The target is a Fido domain-containing protein from Bifidobacterium, possibly a single domain of it. The site is a largely hydrophobic face formed by helices, bordered by a short strand and loops that carry acidic residues.

Target sequence: MAERAADARELMSGRTVSEWGSMAPPLVFDDVNLEALAETIWEIHKDVVSNAGLDLTQIMSEQERETRIGTILSVLNPVFAPVFGISPVERYVDIFDQVSDFADHLAHRHVFADGNKRTTMVMSMGFLSLRSVMIDIADDPSPDQNGIYRWIQDIVTGNRSKDELADYLRQHAKHMP

The starting design is a 63-residue minibinder that meets the site with two helices: DEPELLFKKLKAMIKFFSSKKTDSDIFFAYKKFMREFYGKGFEKMSKEEFEEKIEEFEKKLKE

A model of the two together, with the target as the first chain:
């Protein structure tokens, strides 16, 4: 009784502040899609490393591949699937809250020796695009001028929080239905 | 709308963004993609339609 009242009050105060909650709600994926997504992220990471001229893996066994995909999946589950019966729709106020938490998890896990920030940025842009969100930042091709990349870097170094990234994304977001 | 269709679109988009060789090309691809596809029925677009439009877009970039 008291626990339910406290949860409802906290939820209402947090969710009624963000107009993005209805326009760009959190994403939810089932187990099959999350497995496929983890494989896709691994493949994209390989492309990112190759394009940077850093092919660090001479030979990778199937076991090593499976281990890395499993680690990526461990990042995805708490973000995109229910945890202890609480869905992402209940855990996050909008897509920006969710994507920032994703970036924090992936960046801090050090799943990849190199290219982790770029992979995180590409996936974050993909998730935002699924909710018809454009981040209207300057057309500057340099990564160090791209706000999303800079904030991911600052999270990795501990200089900024995921909540600050969420606010940055909201400040520059356009909903393009 | 359906989770399966949503994932197929995600996969196609992130493959397109990550196919570029530099961070600069990735950022330009993202910005041009968002400007060209939004407001044009993106959420209702099939995976096959999306992939066709991506191919057309890539050809225009090379010209």
């Amino acid at each position: 009784m008291a626990e339910r009242a406290a949860d409802a009050r906290e939820l209402m105060s947090g969710r009624t502040v963000s107009e993005w909650g209805s326009m760009a709600p959190p994403l939810v994926f089932d187990d099959v899609n999350l497995e496929a997504l983890a494989e896709t992220i691994w493949e994209i990471h390989k492309d990112v490393v190759s394009n940077a001229g850093l092919d660090l893996t001479q030979i990778m066994s199937e076991q090593e591949r499976e281990t890395r995909i499993g680690t990526i999946l461990s990042v995805l589950n708490p973000v995109f699937a229910p945890v202890f019966g609480i869905s992402p729709v209940e855990r996050y106020v909008d897509i920006f809250d969710q994507v920032s938490d994703f970036a924090d998890h992936l960046a801090h896990r050090h799943v990849f020796a190199d290219g982790n920030k770029r992979t995180t940025m590409v996936m974050s842009m993909g998730f935002l695009s699924l909710r018809s969100v454009m981040i209207d930042i300057a057309d500057d091709p340099s990564p160090d001028q791209n706000g999303i990349y800079r904030w991911i870097q600052d999270i990795v170094t501990g200089n900024r929080s995921k909540d600050e990234l969420a606010d940055y994304l909201r400040q520059h977001a356009k909903h393009m239905p | 709308d359906e989770p399966e269709l949503l994932f197929k679109k995600l996969k196609a988009m992130i493959k397109f963004f990550s196919s570029k060789k530099t961070d600069s090309d990735i950022f330009f691809a993202y910005k041009k993609f968002m400007r060209e596809f939004y407001g044009k029925g993106f959420e209702k677009m099939s995976k096959e339609e999306f992939e066709e439009k991506i191919e057309e877009f890539e050809k225009k970039l090379k010209e």

All structures and binding effects here are computed rather than measured, and may be mistaken. Each mutant is compared with the template, the best design up to that point.

## Position 17

Tyrosine in place of Phe17, in the binder's first helix, is predicted to be helpful. Phenylalanine only grazes the target, whereas tyrosine packs against target Met125 and hydrogen-bonds to Ser129. The added hydroxyl probably anchors a loosely held ring. This mutant becomes the template.

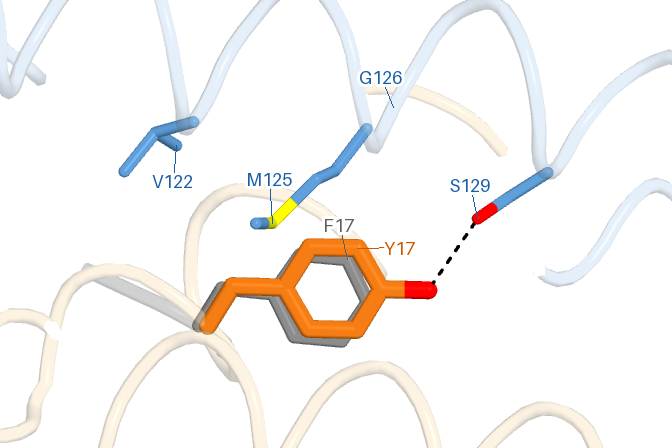
Tyrosine in place of Phe17 near target Met125 and Ser129, with the old side chain gray, the new one orange and target residues blue. The close-ups each come from a single predicted structure, whose polar contacts are dashed; the discussion ignores those that don't recur across predictions.

## Positions 13, 26 and 35

Phenylalanine in place of Met13, tryptophan in place of Ile26 and isoleucine in place of Arg35 give a large predicted loss. Residue 13 leaves target Leu130, residue 26 leaves Arg118 and Val122, and residue 35 gives up its salt bridge to Asp136. The binder's Leu10, Ile14 and Tyr17 also lose packing, suggesting that the bulkier rings disturb the fit.

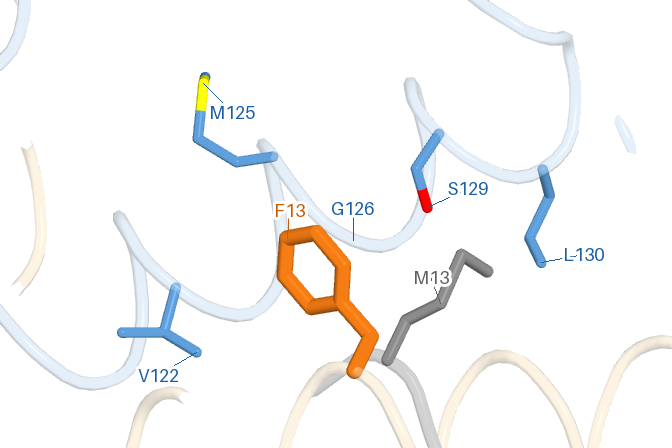
Phenylalanine in place of Met13 near target Met125, Ser129 and Leu130.

## Positions 7, 30 and 31

With lysine in place of Phe7, tryptophan in place of Tyr30 and methionine in place of Lys31, predicted affinity is far lower. No reliable binding pose emerges. Lysine would bring a charge against target Ala36 and Leu37, and methionine cannot keep Lys31's salt bridges to target Asp136 and Asp139. Either could contribute, as could the larger ring.

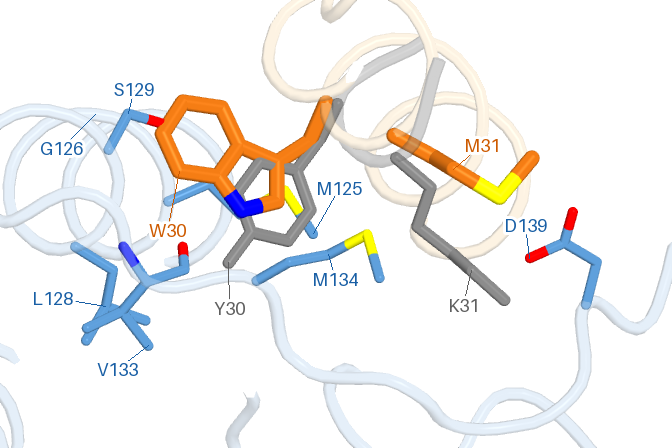
Tryptophan in place of Tyr30 and methionine in place of Lys31, laid onto the template's pose near target Met125, Met134 and Asp139.

## Positions 23 and 34

The modelled interface deteriorates with valine in place of Asp23 and tyrosine in place of Met34, both in the second helix. Valine loses the salt bridge to target Arg118. Tyrosine hydrogen-bonds to the target backbone at Val133 and Met134 but leaves Ser129, and the binder's Ile26 and Tyr30 shed packing. A rigid ring may fit less well than flexible methionine.

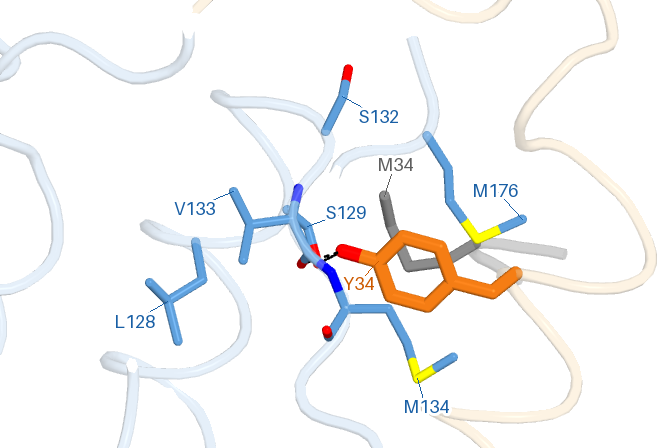
Tyrosine in place of Met34 near target Ser129, Val133 and Met134.

## Positions 20, 28 and 31

A mutant with aspartate in place of Lys20, leucine in place of Phe28 and leucine in place of Lys31 is predicted to bind much more weakly. Its placement on the target is uncertain. Lys20 and Phe28 make little contact in the template, so suspicion falls on removing Lys31's charge from the target's Asp136 and Asp139.

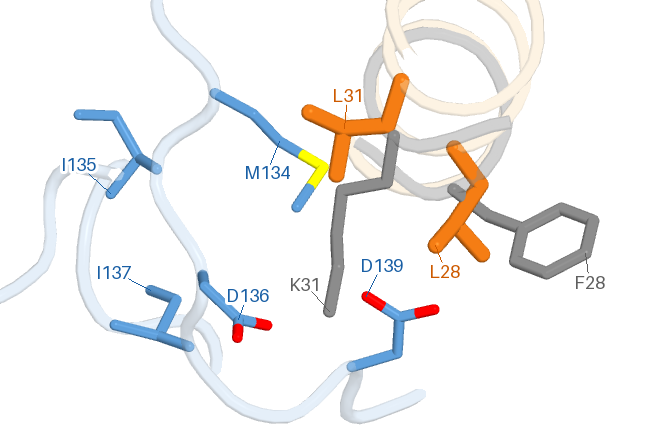
Leucines in place of Lys31 and Phe28, laid onto the template's pose near target Asp136 and Asp139.

## Positions 3 and 14

Glutamine in place of Pro3 and valine in place of Ile14 bring a predicted gain. Proline hardly reaches the target, but glutamine's amide hydrogen-bonds to target Asn33 and the backbone of Val28 and Asp30. Valine retains isoleucine's packing on target Ile44, Val122 and Met123. Glutamine is the likelier contributor, though neither is tested alone. Both enter the template.

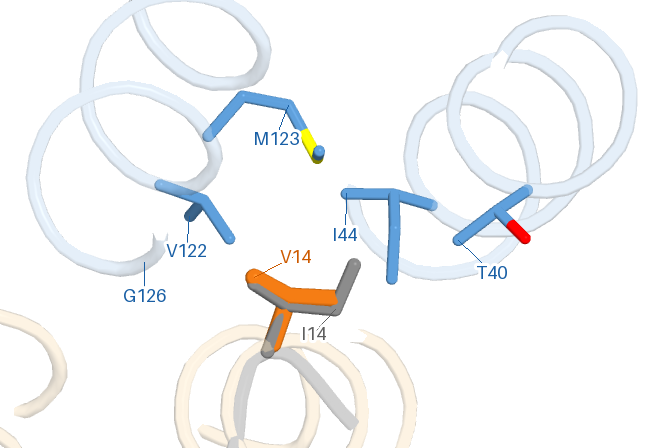
Valine in place of Ile14 near target Ile44, Val122 and Met123.

## Positions 23 and 24

Phenylalanine in place of Asp23 with arginine in place of Ser24 is predicted to be harmless, though no improvement. The ring packs on target Arg118, Met121 and Tyr149, while arginine reaches the target loop from Asp139 to Pro141. These contacts may offset the lost salt bridge to Arg118. The template stays.

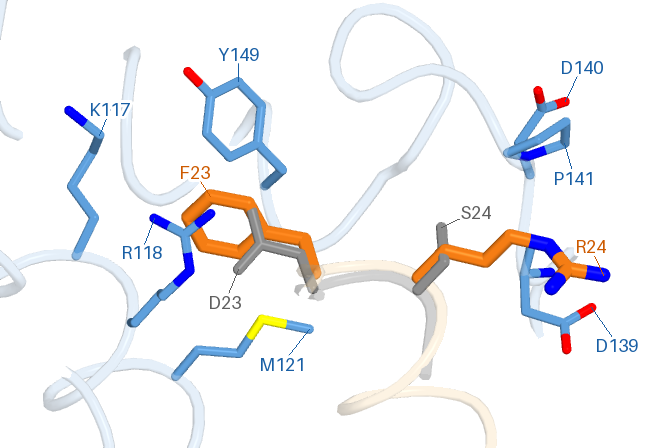
Phenylalanine in place of Asp23 and arginine in place of Ser24 near target Arg118, Asp139 and Tyr149.

## Positions 4, 27 and 34

Predicted affinity is lower with aspartate in place of Glu4, tyrosine in place of Phe27 and valine in place of Met34. Residue 4 remains peripheral. Tyrosine gains hydrogen bonds to the target backbone at Ile135 and Ile137, but the binder's Lys31 loses its own to Ile137. Valine, apparently too short, no longer reaches target Ser129, Ser132 or Val133.

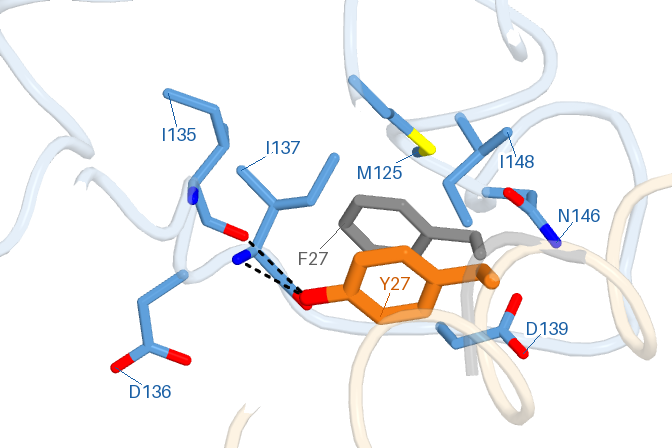
Tyrosine in place of Phe27 near target Ile135, Ile137 and Asp139.

## Positions 10, 18 and 30

Isoleucine in place of Leu10, valine in place of Ser18 and valine in place of Tyr30 are together predicted to be very harmful. The complex cannot be modelled with confidence. The original residues pack on target Phe127, Ile44 and Met125, respectively. All three replacements branch close to the backbone, which may strain the helices or spoil their fit.

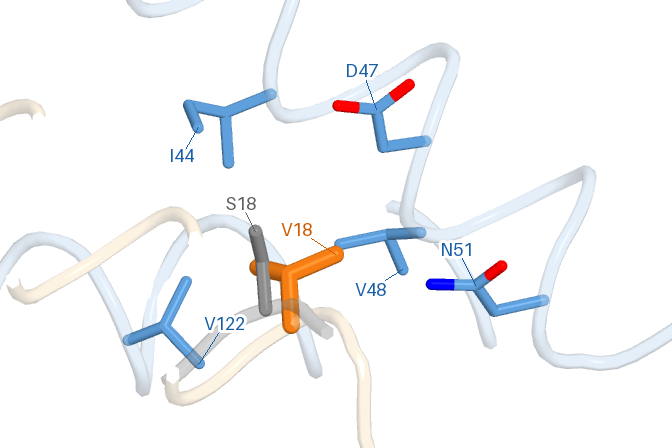
Valine in place of Ser18 near target Ile44, Asp47 and Asn51.

## Positions 21 and 27

Serine in place of Lys21 and isoleucine in place of Phe27 leave predicted affinity about level. Serine's backbone hydrogen-bonds to target Arg118, and isoleucine trades target Ile137 for Met121. Elsewhere, polar contacts with target Asp47, Asn51 and Asp136 disappear. Gains and losses seem to cancel, and neither mutation is kept.

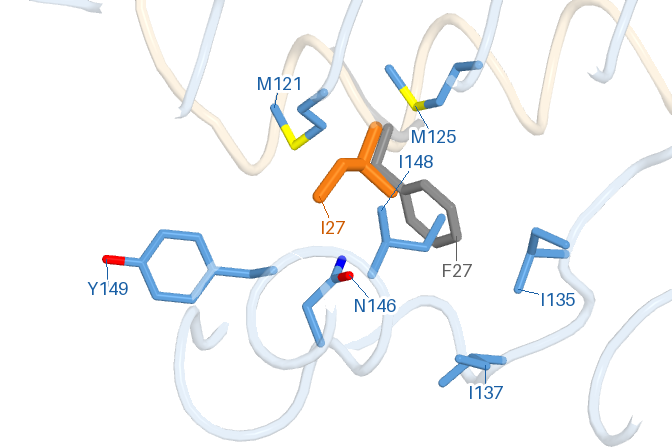
Isoleucine in place of Phe27 near target Met121, Ile137 and Ile148.

## Positions 7, 30 and 38

The modelled interface improves with leucine in place of Phe7, asparagine in place of Tyr30 and serine in place of Tyr38. Leucine keeps target Leu37 and exchanges Ala36 for Phe29 and Asn33. Asparagine gives up tyrosine's hydrogen bonds to the target strand but stays on Met125 and bonds to Ser129. Serine still meets target Met176. Smaller side chains may let the binder settle closer, since its Leu10 and Lys11 also gain packing. All three are carried forward.

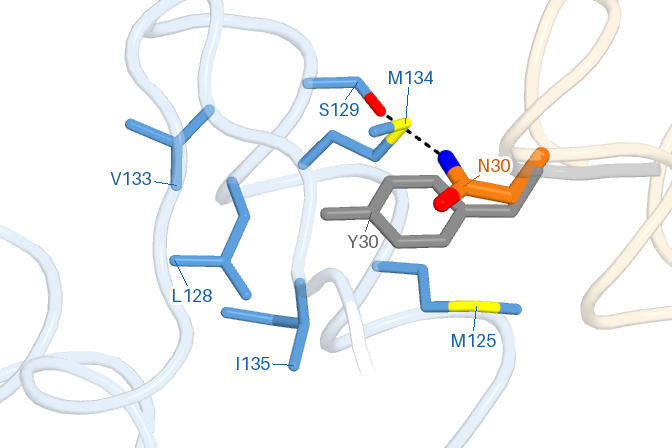
Asparagine in place of Tyr30 near target Met125, Ser129 and Ile135.

## Positions 11 and 27

Methionine in place of Lys11 and valine in place of Phe27 are predicted to be neutral. Methionine rests on target Thr40 as lysine does. Valine keeps target Ile137 and swaps Ile148 and Trp151 for Met125, again suggesting that position 27 needs no ring. The template is unchanged.

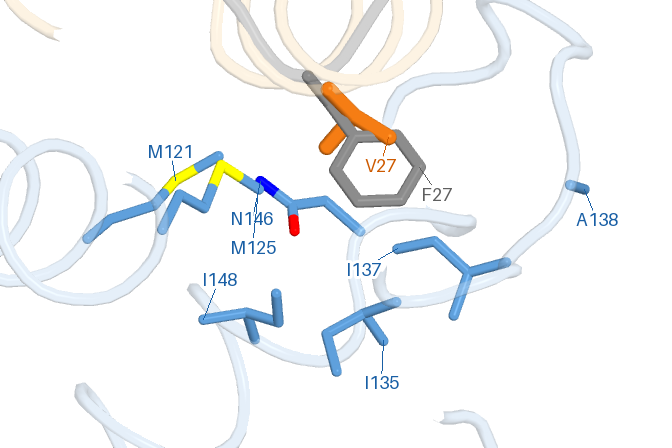
Valine in place of Phe27 near target Met125, Ile137 and Ile148.

## Position 38

Glycine in place of Ser38, in a binder loop, is predicted to be harmful. Packing against target Met176 all but vanishes, although the binder's Gly39 gains a backbone hydrogen bond to it. Even a small side chain appears useful here, and a second consecutive glycine may loosen the loop.

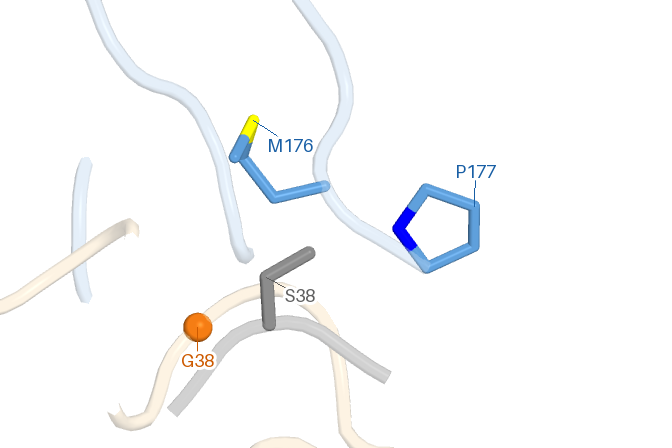
Glycine in place of Ser38 near target Met176 and Pro177.

## Positions 6, 18 and 42

With glutamate in place of Leu6, alanine in place of Ser18 and methionine in place of Phe42, the binder is predicted to bind more tightly. Glutamate turns a marginal contact into a salt bridge with target Arg131, a plausible source of the gain. Alanine, which favors helices, loses target Asp47 and Val122 but keeps Ile44 and the backbone bond to Asn51. Residue 42 remains at the fringe. This is the new template.

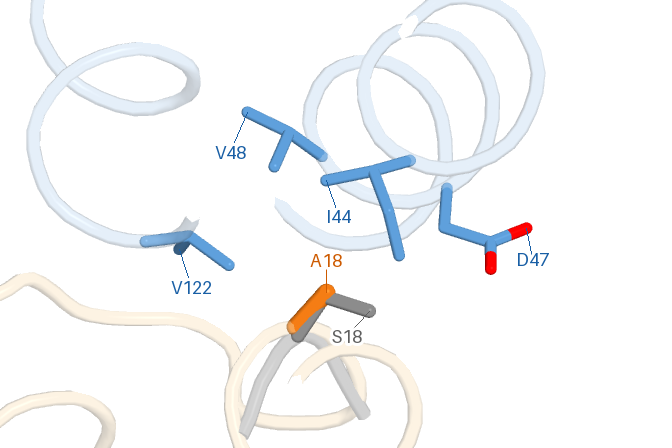
Alanine in place of Ser18 near target Ile44, Asp47 and Val122.

## Positions 10, 14 and 31

A large predicted loss follows phenylalanine in place of Leu10, alanine in place of Val14 and isoleucine in place of Lys31. The ring adds target Leu37 and Thr40, but alanine falls short of Val122 and Met123. Isoleucine forfeits both salt bridges and the hydrogen bond to target Ile137. Thinner packing and the missing charge probably outweigh the ring's extra reach.

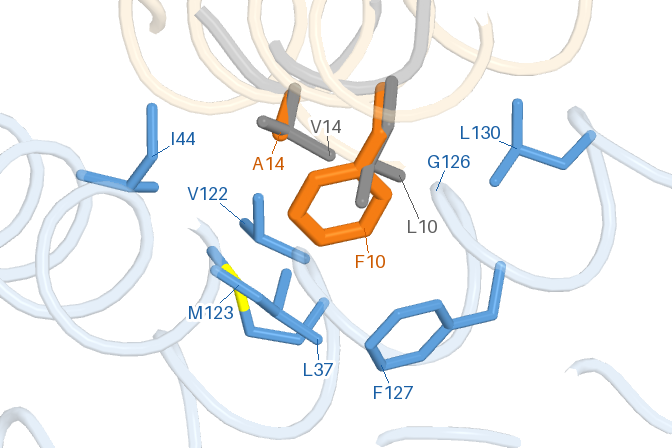
Phenylalanine in place of Leu10 and alanine in place of Val14 near target Val122, Met123 and Phe127.

## Position 4

Isoleucine in place of Glu4 gives lower predicted affinity. Both side chains merely brush target Asn33, and the only contact lost is between the binder's distant Glu43 and target Leu130. The contacts do not explain this result well.

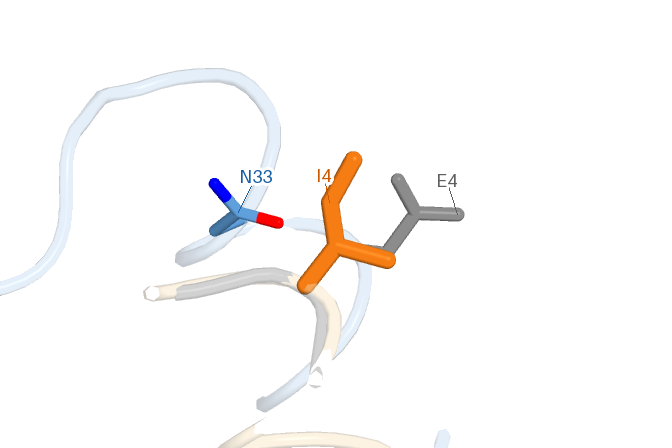
Isoleucine in place of Glu4 near target Asn33.

## Positions 3 and 4

The modelled interface deteriorates sharply with valine in place of Gln3 and lysine in place of Glu4. Valine still packs on target Phe29 and Asn33 but cannot make glutamine's hydrogen bonds, a likely cost. Lysine hardly meets the target, though it may share responsibility, since other changes at position 4 also accompany predicted losses.

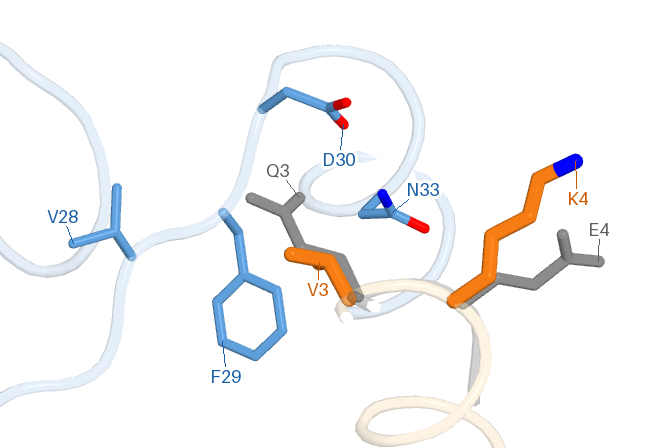
Valine in place of Gln3 and lysine in place of Glu4 near target Val28, Asp30 and Asn33.

## What the predictions favor

The best design overall is the template completed by the mutations at positions 6, 18 and 42. It is predicted to bind far more tightly than the starting design, with a confidently modelled interface.

Final sequence: DEQELELKKLKAMVKFYASKKTDSDIFFANKKFMREFSGKGMEKMSKEEFEEKIEEFEKKLKE

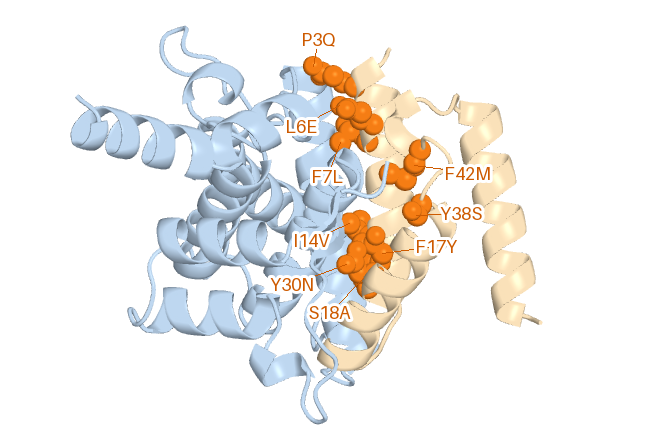
The final complex, with the target pale blue, the binder pale orange and side chains that differ from the start as orange spheres.

The predictions favor a core of medium-sized aliphatic side chains. The binder's Leu7, Leu10, Met13, Val14 and Ile26 cover the target helices around Leu37, Ile44, Val122 and Leu130, while Met34 reaches the strand. Position 27 accepts several hydrophobic residues, and small side chains suit positions 18 and 38.

Polar groups are favored where the target offers partners. Binder Tyr17 and Asn30 hydrogen-bond to target Ser129, and binder Gln3 to target Asn33 and the nearby backbone. Binder Glu6 pairs with target Arg131, and binder Lys31 with target Asp136 and Asp139. Of the retained mutations, only Tyr17 is tested alone.

The clearest things to avoid are glycine at 38 and isoleucine at 4. Evidence from combined mutations also argues against removing the charge at 31, losing the amide at 3, replacing Met34, shrinking 14 to alanine, and putting aromatic rings at 10, 13 or 26.